# Reshaping a nanobody against a bacterial effector binding domain

The target is the effector binding domain of a bacterial transcription activator from Microbacteriaceae.

Target sequence: MRQISYRRVEPVTVYAARIDAPGPGPDNVGPAIATVMPAFNEALIDAGRPLLEPGIFWYEPHDDSPELTVHVSFRAEDPPVPGDGYEVVTLPAVDTMAVLVHAGDMTGIGDSWGRLMEGVAADGYRIVGPCREVYLEAGDPEPGPDWVTELQAPVERG

The site spans a largely hydrophobic patch of helix and strand residues, including Ile33, Met37, Phe57, Phe74 and Tyr135, and an acidic, proline-rich loop that carries Pro145 and Trp147.

The binder is a nanobody, with three binding loops, CDR1 to CDR3, on a supporting framework. Both chains are numbered sequentially, without an antibody numbering scheme.

Starting binder: QVQLQESGGGLVQAGGSLRLSCAASGTIGNIDAMGWYRQAPGKEREFVAAINGYGLIKYADSVKGRFTISRDNAKNTVYLQMNSLKPEDTAVYYCAVKEVDTTTGERYDYWGQGTQVTVSS

Modelled complex:
């Protein structure tokens, strides 16, 4: 039974920060996130911005290198409030988003991405834009702190 | 075998502030998420705040804007700054951590013994 679903995703406005990573994979992306997130969190808190769910990371590959831009974000208030240390960004609507739920922590998220990429290809789709990680709750909290992550890839036929 | 050392609880008047801390030691794997839960007499334990290894933060609605969670990854310590305290915040506050075995991906929950926070009106 496949765990991949396909749905429309509406636009969302976020407070965001970004940093370049030297390449994909946890050894490159993890240290980049660890560098940008503390300052980003502090900037939002100091500006008096609520940290609204969901948190959303998205990834932009560079054209002629293994580098990618890693974006970290929290949902913005409506209307958003500009400030120092973060950007206001509206992520676009996506007509067909391939979605796979990764339960648990960040360990194993690479395997979940692999399953998503293989599944969308097997279903006859191609990825057409930046992939997203959306950090959600899975309903009532389990004992102990945790997150549920939606892996999202914008796709088109063919 | 993670050991949790909590501190910072006590008695405070409404409108006051307290800072809780919780240090994790004896870890075998990687500490991922750290957080705070609370339990008032006769009520179920409820989520207060959490921060993961990437620095993503979430708060319960009842504490947003008043409480601030932070962590020091080098010390495996999580903090809860509690401002504008209300009598409804009176509870035993529990530190919780999620440890991940980086080889197997197995996840382990550890809980502190709790620290009493009492907010007088």
């Amino acid at each position: 039974m496949r765990q991949i679903s396909y749905r429309r995703v509406e636009p969302v406005t976020v407070y965001a920060a970004r940093i370049d990573a030297p390449g994909p994979g946890p050894d490159n992306v993890g240290p980049a996130i660890a560098t940008v997130m503390p300052a980003f969190n502090e900037a939002l808190i100091d500006a008096g911005r609520p940290l609204l769910e969901p948190g959303i990371f998205w990834y932009e590959p560079h054209d002629d290198s293994p580098e990618l831009t890693v974006h970290v974000s929290f949902r913005a208030e409506d209307p958003p409030v500009p400030g120092d240390g973060y950007e206001v960004v509206t992520l676009p609507a996506v007509d067909t988003m391939a979605v796979l739920v990764h339960a648990g922590d960040m360990t194993g998220i690479g395997d979940s991405w692999g399953r998503l990429m293989e599944g969308v290809a097997a279903d006859g789709y191609r990825i057409v834009g930046p992939c997203r990680e959306v950090y959600l709750e899975a309903g009532d909290p389990e004992p102990g702190p945790d997150w549920v992550t939606e892996l999202q890839a914008p796709v088109e036929r063919g | 075998q993670v050991q949790l050392q909590e501190s910072g609880g006590g008695l405070v008047q409404a409108g006051g502030s307290l800072r809780l801390s919780c240090a994790a030691s004896g870890t075998i794997g990687n500490i991922d998420a750290m957080g705070w839960y609370r339990q008032a007499p006769g009520k179920e334990r409820e989520f207060v705040a959490a921060i993961n290894g990437y620095g993503l933060i979430k708060y319960a609605d009842s504490v947003k804007g008043r409480f601030t969670i932070s962590r020091d990854n080098a010390k495996n310590t999580v903090y809860l700054q509690m401002n504008s305290l209300k009598p409804e915040d009176t509870a035993v506050y529990y530190c919780a951590v999620k440890e991940v075995d980086t080889t197997t991906g197995e996840r382990y929950d550890y809980w502190g013994q709790g620290t009493q926070v009492t907010v007088s009106s």

Nobody has measured binding here: every structure and outcome is a computed prediction. Each variant makes one or more swaps in the incumbent, the best design so far, and is compared with it.

## 1. Position 51

Is this binder improved by tyrosine in place of Ile51?

Prediction: It appears not; binding worsens.

In CDR2, isoleucine only grazes target Trp147, and tyrosine only grazes target Asn41. Binder Phe47 gains contact with target Pro145, but Ala50 and Lys98 lose packing on the same target loop, so the cost may be indirect.

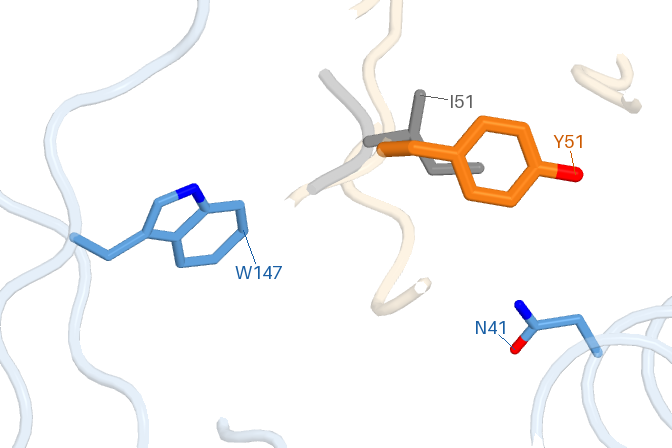
Tyrosine in place of Ile51 near target Asn41 and Trp147, with the old side chain gray, the new one orange and target residues blue. In every panel, a dashed line is a polar contact in that particular model; some don't hold up in repeat predictions, and the text doesn't count them.

## 2. Position 96

Briefly: threonine in place of Ala96, and binding?

Prediction: No appreciable effect.

This CDR3 alanine rests on target Pro145. Threonine hardly reaches that proline, but binder Ala50 picks it up, perhaps compensating. The incumbent stays.

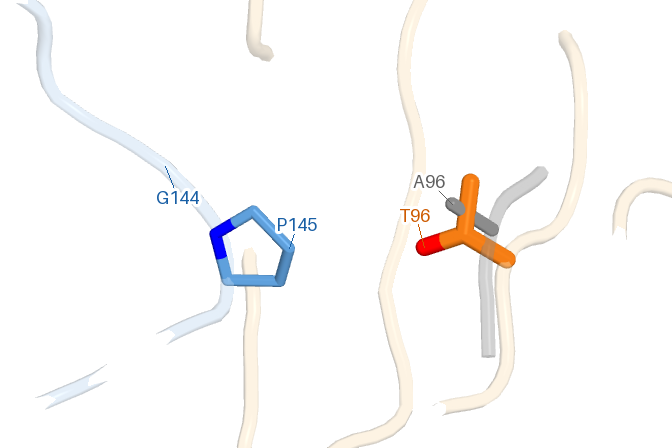
Threonine in place of Ala96, with target Gly144 and Pro145.

## 3. Position 33

Is binding lower or higher with tryptophan in place of Ala33?

Prediction: Lower.

The CDR1 alanine lies against target Pro145 and Trp147. With tryptophan, the binder cannot be placed reliably, so there are no new contacts to inspect. A double ring may simply overfill the space.

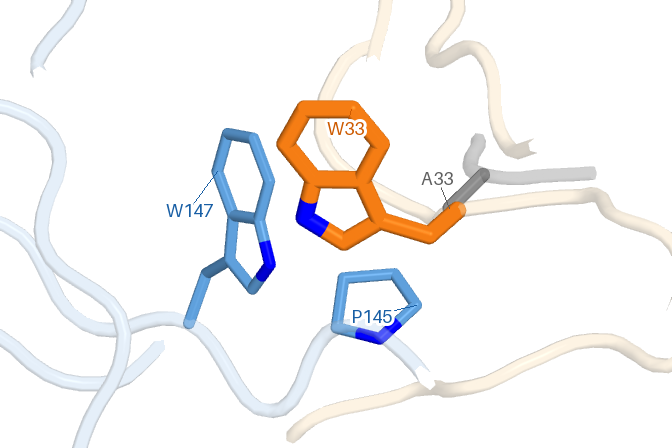
Tryptophan in place of Ala33, with target Pro145 and Trp147.

## 4. Position 58

Is this binder improved by phenylalanine in place of Lys58?

Prediction: It appears not; binding weakens.

The CDR2 lysine touches target Glu53 and Trp147 and forms a salt bridge with Glu137. The variant yields no dependable arrangement, possibly because a rigid, neutral ring suits these acidic surroundings poorly.

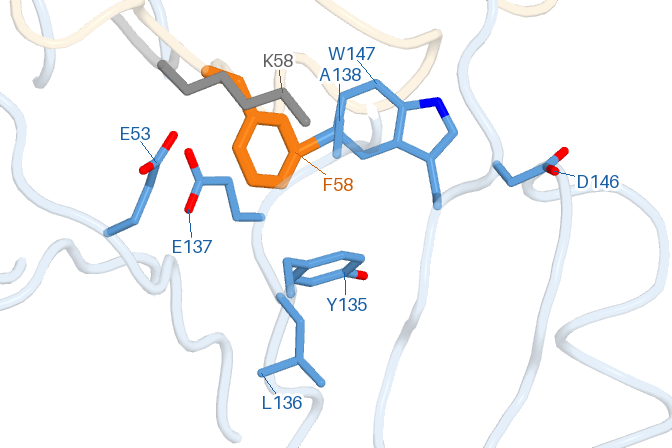
Phenylalanine in place of Lys58, with target Glu53, Glu137 and Trp147.

## 5. Position 56

Briefly: phenylalanine in place of Leu56, and binding?

Prediction: Impairs it.

From CDR2, leucine meets target Met37, Phe57, Phe74 and Tyr135. Phenylalanine keeps these and adds target Gly55. Elsewhere, binder Tyr37 gains contacts while Ala33, Lys98 and Val100 lose some, suggesting that the larger ring disturbs the wider fit.

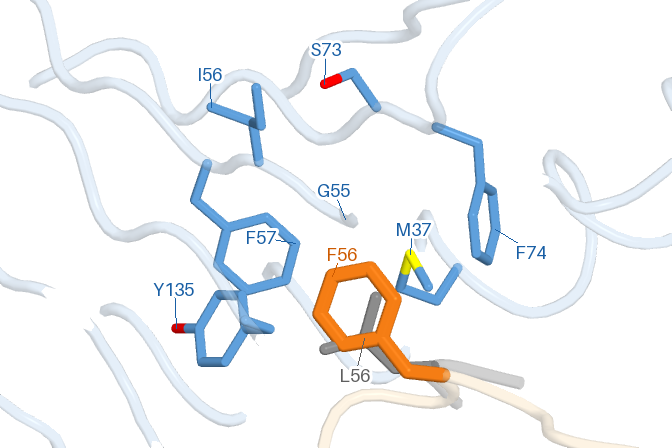
Phenylalanine in place of Leu56, with target Met37, Phe57, Phe74 and Tyr135.

## 6. Position 54

Is binding lower or higher with arginine in place of Tyr54?

Prediction: Higher.

Arginine preserves the CDR2 tyrosine's packing against target Ile33, Phe57 and Met106. It also forms a salt bridge with target Glu133 and both touches and hydrogen-bonds to Tyr135. Its long carbon stem seems to suit the hydrophobic patch while delivering a charge to the acid. This variant becomes the incumbent.

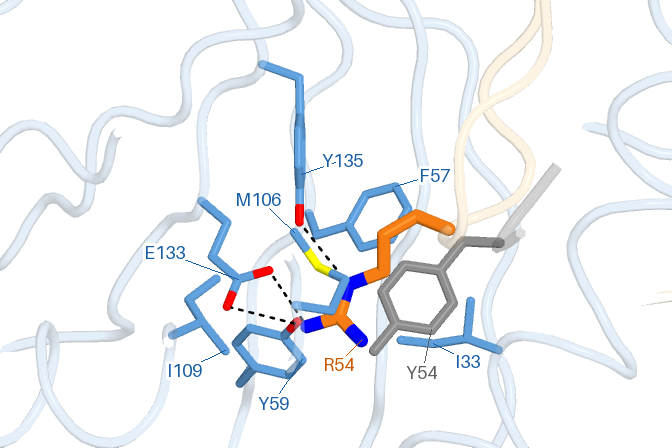
Arginine in place of Tyr54, with target Phe57, Met106, Glu133 and Tyr135.

## 7. Position 98

Is this binder improved by tyrosine in place of Lys98?

Prediction: It appears not; binding worsens.

The CDR3 lysine lies along target Pro143 and Asp146, whereas tyrosine meets Pro145. Binder Tyr37, Phe47 and Arg107 all lose packing on this acidic loop, which may accommodate a flexible cation better than a ring.

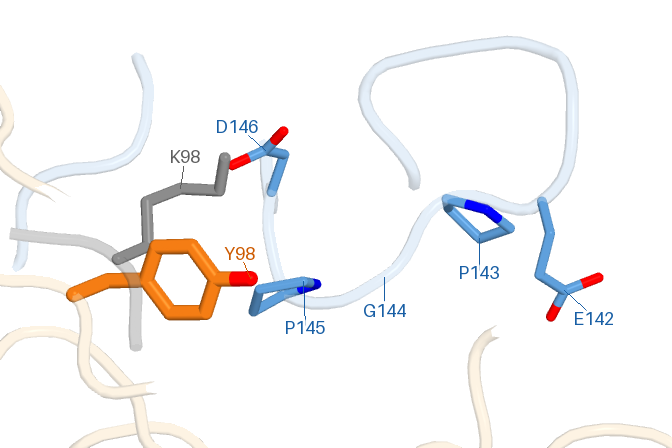
Tyrosine in place of Lys98, with target Pro143, Pro145 and Asp146.

## 8. Position 107

Briefly: histidine in place of Arg107, and binding?

Prediction: Impairs it.

The CDR3 arginine lies against target Asp146 in a salt bridge. Histidine, shorter and mostly uncharged, only brushes that acid, so the lost pairing is the likely cost.

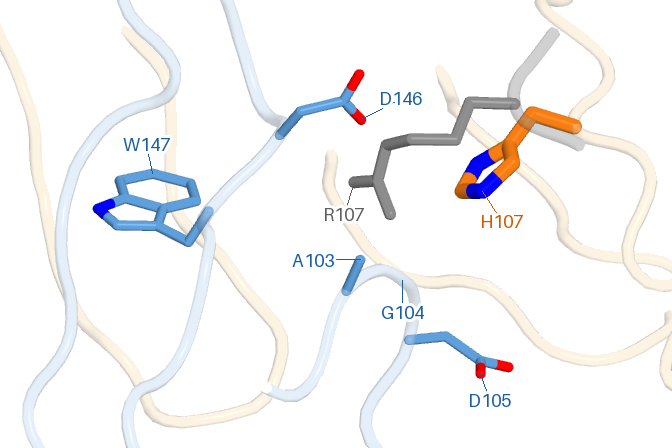
Histidine in place of Arg107, with target Asp105 and Asp146.

## 9. Position 52

Is binding lower or higher with aspartate in place of Asn52?

Prediction: Lower.

The CDR2 asparagine rests on target Trp147, which aspartate scarcely reaches. Binder Ala33 also loses that ring, and binder Asn30 loses its hydrogen bond to target Thr107. Since the shape changes little, negative charge near an acidic surface is a plausible cause.

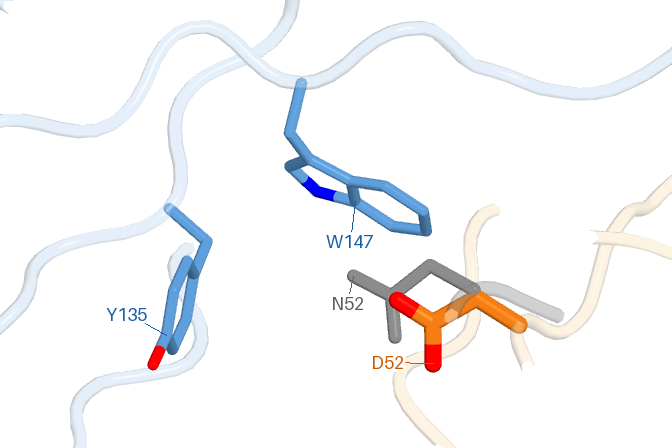
Aspartate in place of Asn52, with target Tyr135 and Trp147.

## 10. Positions 33, 55 and 109

Is this binder improved by threonine in place of Ala33, methionine in place of Gly55 and tryptophan in place of Asp109?

Prediction: It appears so.

Threonine replaces alanine's packing on target Trp147 with a hydrogen bond. In CDR2, methionine trades glycine's backbone hydrogen bond to target Asn41 for hydrophobic contact with Ile33, Met37 and Pro38. In CDR3, tryptophan keeps target Pro143, adds Gly144 and removes a negative charge beside the acidic loop. No swap can claim the credit alone, and all three enter the incumbent.

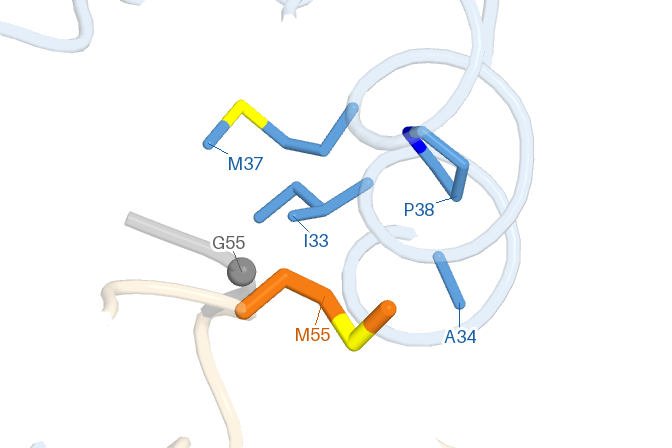
Methionine in place of Gly55, with target Ile33, Ala34, Met37 and Pro38.

## 11. Position 109

Briefly: tyrosine in place of Trp109, and binding?

Prediction: Impairs it.

Tryptophan covers target Pro143 and Gly144; tyrosine covers only the proline. The binder shifts and, despite some new contacts, loses hydrogen bonds to target Met106 and Trp147, while its Asp32 approaches the like-charged target Asp146. The broader ring may help hold the orientation.

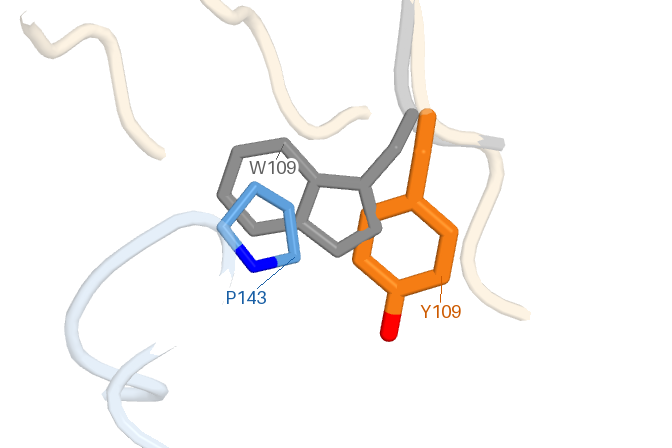
Tyrosine in place of Trp109 by target Pro143, with the old binder overlaid on the new pose.

## 12. Position 57

Is binding lower or higher with proline in place of Ile57?

Prediction: Higher.

In the incumbent, this CDR2 isoleucine only skims target Asn41 and Trp147. Proline settles against target Phe74, and binder Thr33 adds packing on target Trp147. Proline's restricted backbone may also steady the loop. The swap is carried forward.

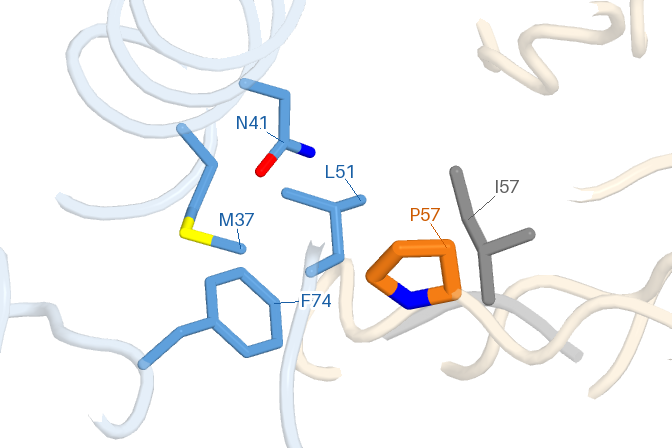
Proline in place of Ile57, with target Asn41 and Phe74.

## 13. Position 33

Is this binder improved by tyrosine in place of Thr33?

Prediction: It appears not; binding worsens.

Threonine's hydrogen bond and packing with target Trp147 give way to glancing contact with Gly144 and Pro145. New salt bridges from binder Lys58 and Lys98 apparently cannot compensate. As with tryptophan here, the ring seems too large.

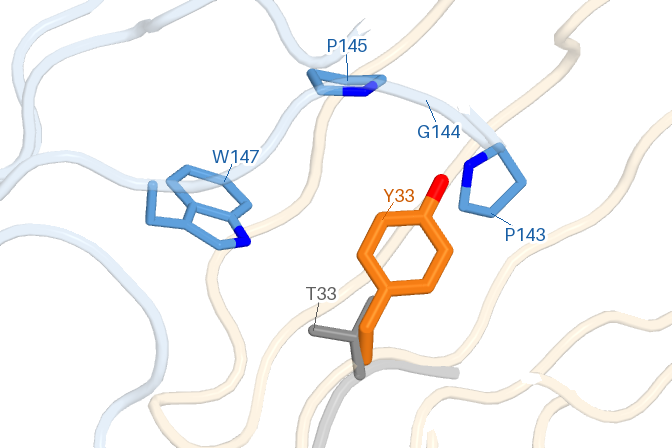
Tyrosine in place of Thr33, with target Gly144, Pro145 and Trp147.

## 14. Positions 53, 56 and 58

Briefly: histidine in place of Gly53, isoleucine in place of Leu56 and arginine in place of Lys58, and binding?

Prediction: Impairs it greatly.

All three sit in CDR2. Glycine grazes target Met106, while histidine finds no steady partner. Isoleucine keeps leucine's aromatic neighbors. Arginine retains target Pro145 and Trp147 but exchanges Ala138 for Glu137, a salt bridge to Glu53 and a hydrogen bond to the Leu136 backbone. Binder Met55 loses target Ile33 and Pro38. These contacts do not single out a culprit.

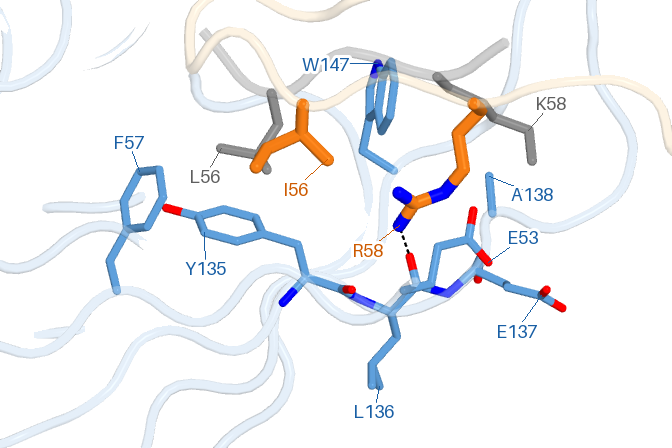
Arginine in place of Lys58 and isoleucine in place of Leu56, with target Glu53, Phe57, Tyr135 and Trp147.

## 15. Position 50

Is binding lower or higher with isoleucine in place of Ala50?

Prediction: Much lower.

The CDR2 alanine fits against target Pro145 and Trp147; isoleucine keeps only the tryptophan. Binder Asn52, Met55 and Lys58 also lose packing, as though the branched side chain props the surfaces apart.

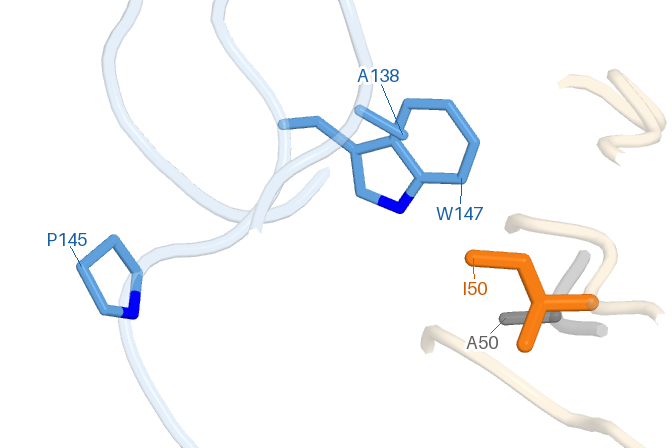
Isoleucine in place of Ala50, with target Ala138, Pro145 and Trp147.

## 16. Positions 33, 52 and 58

Is this binder improved by valine in place of Thr33, tyrosine in place of Asn52 and leucine in place of Lys58?

Prediction: It appears not; binding worsens sharply.

All three incumbent residues touch target Trp147, and the variant gives no trustworthy placement. Removing a hydroxyl, adding bulk and deleting a charge around that ring could each do harm, but their effects cannot be separated.

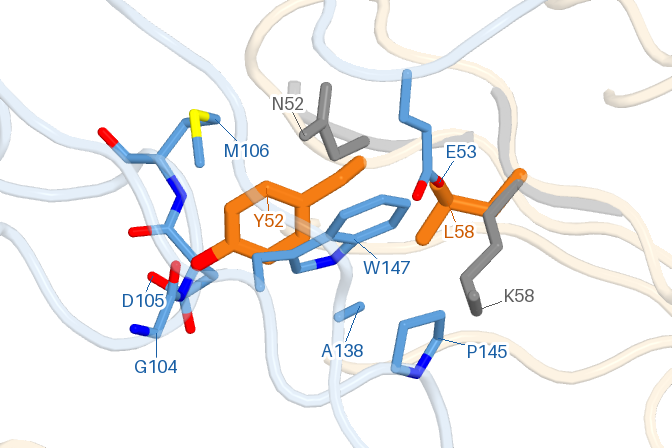
Leucine in place of Lys58 and tyrosine in place of Asn52, overlaid on the earlier design's pose near target Met106, Ala138 and Trp147.

## 17. Position 54

Briefly: phenylalanine in place of Arg54, and binding?

Prediction: Impairs it severely.

Phenylalanine keeps target Ile33, Phe57 and Met106 but loses Tyr135 and the salt bridge to Glu133. Its contacts match the original tyrosine's, suggesting that arginine's advantage lies in its reach and charge.

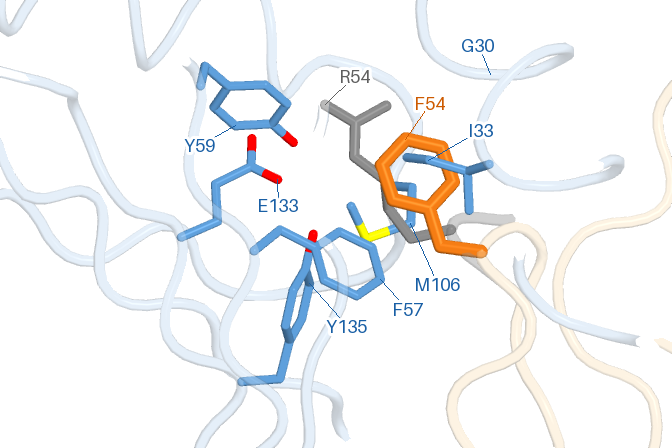
Phenylalanine in place of Arg54, with target Phe57, Met106, Glu133 and Tyr135.

## 18. Position 56

Is binding lower or higher with isoleucine in place of Leu56, on its own?

Prediction: Higher.

Both isomers meet target Phe57, Phe74 and Tyr135, so the local contacts do not explain the gain, though binder Tyr59 now reaches target Leu51. The swap is kept. The loss in variant 14 therefore probably comes from its other swaps or from the combination.

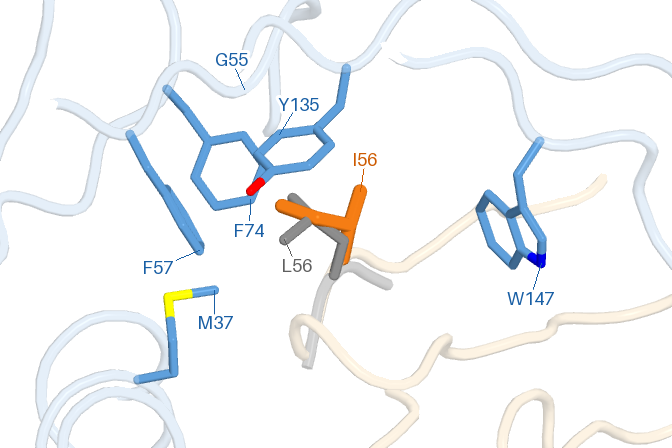
Isoleucine in place of Leu56, with target Phe57, Phe74 and Tyr135.

## What this target wants

The best design is variant 18, which carries Thr33, Arg54, Met55, Ile56, Pro57 and Trp109. It is predicted to bind far better than the starting nanobody, with a confidently modelled interface.

Final binder: QVQLQESGGGLVQAGGSLRLSCAASGTIGNIDTMGWYRQAPGKEREFVAAINGRMIPKYADSVKGRFTISRDNAKNTVYLQMNSLKPEDTAVYYCAVKEVDTTTGERYWYWGQGTQVTVSS

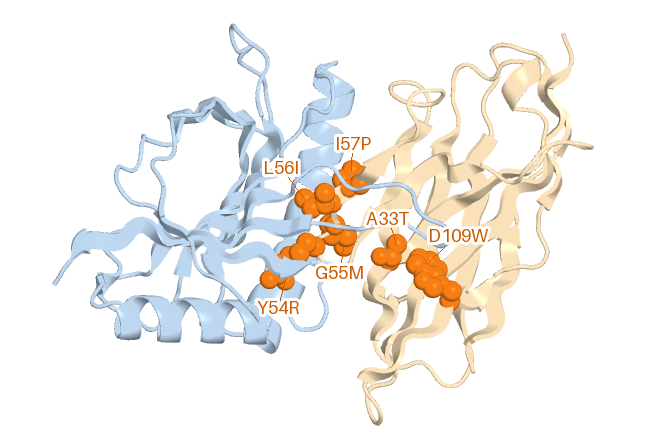
The final complex, with the target pale blue, the binder pale orange and side chains that differ from the start as orange spheres.

At the hydrophobic patch, the predictions favor a long cation at binder position 54, able to pack and still reach target Glu133. Beside it they favor isoleucine at 56 over leucine or phenylalanine, and proline at 57. Methionine at 55 covers the target helix, although its contribution is never isolated.

Around target Pro145 and Trp147, they favor compact binder residues: alanine at 50, neutral asparagine at 52 and a small residue such as threonine at 33. Along the acidic loops, they favor a broad tryptophan at binder position 109 and keeping binder Lys58, Lys98 and Arg107.

The swaps to avoid, on these predictions, are those that add bulk at binder positions 33 or 50, put an acid at 52, bring aromatic rings to 51 or 56, or replace the interface's positive side chains with neutral rings.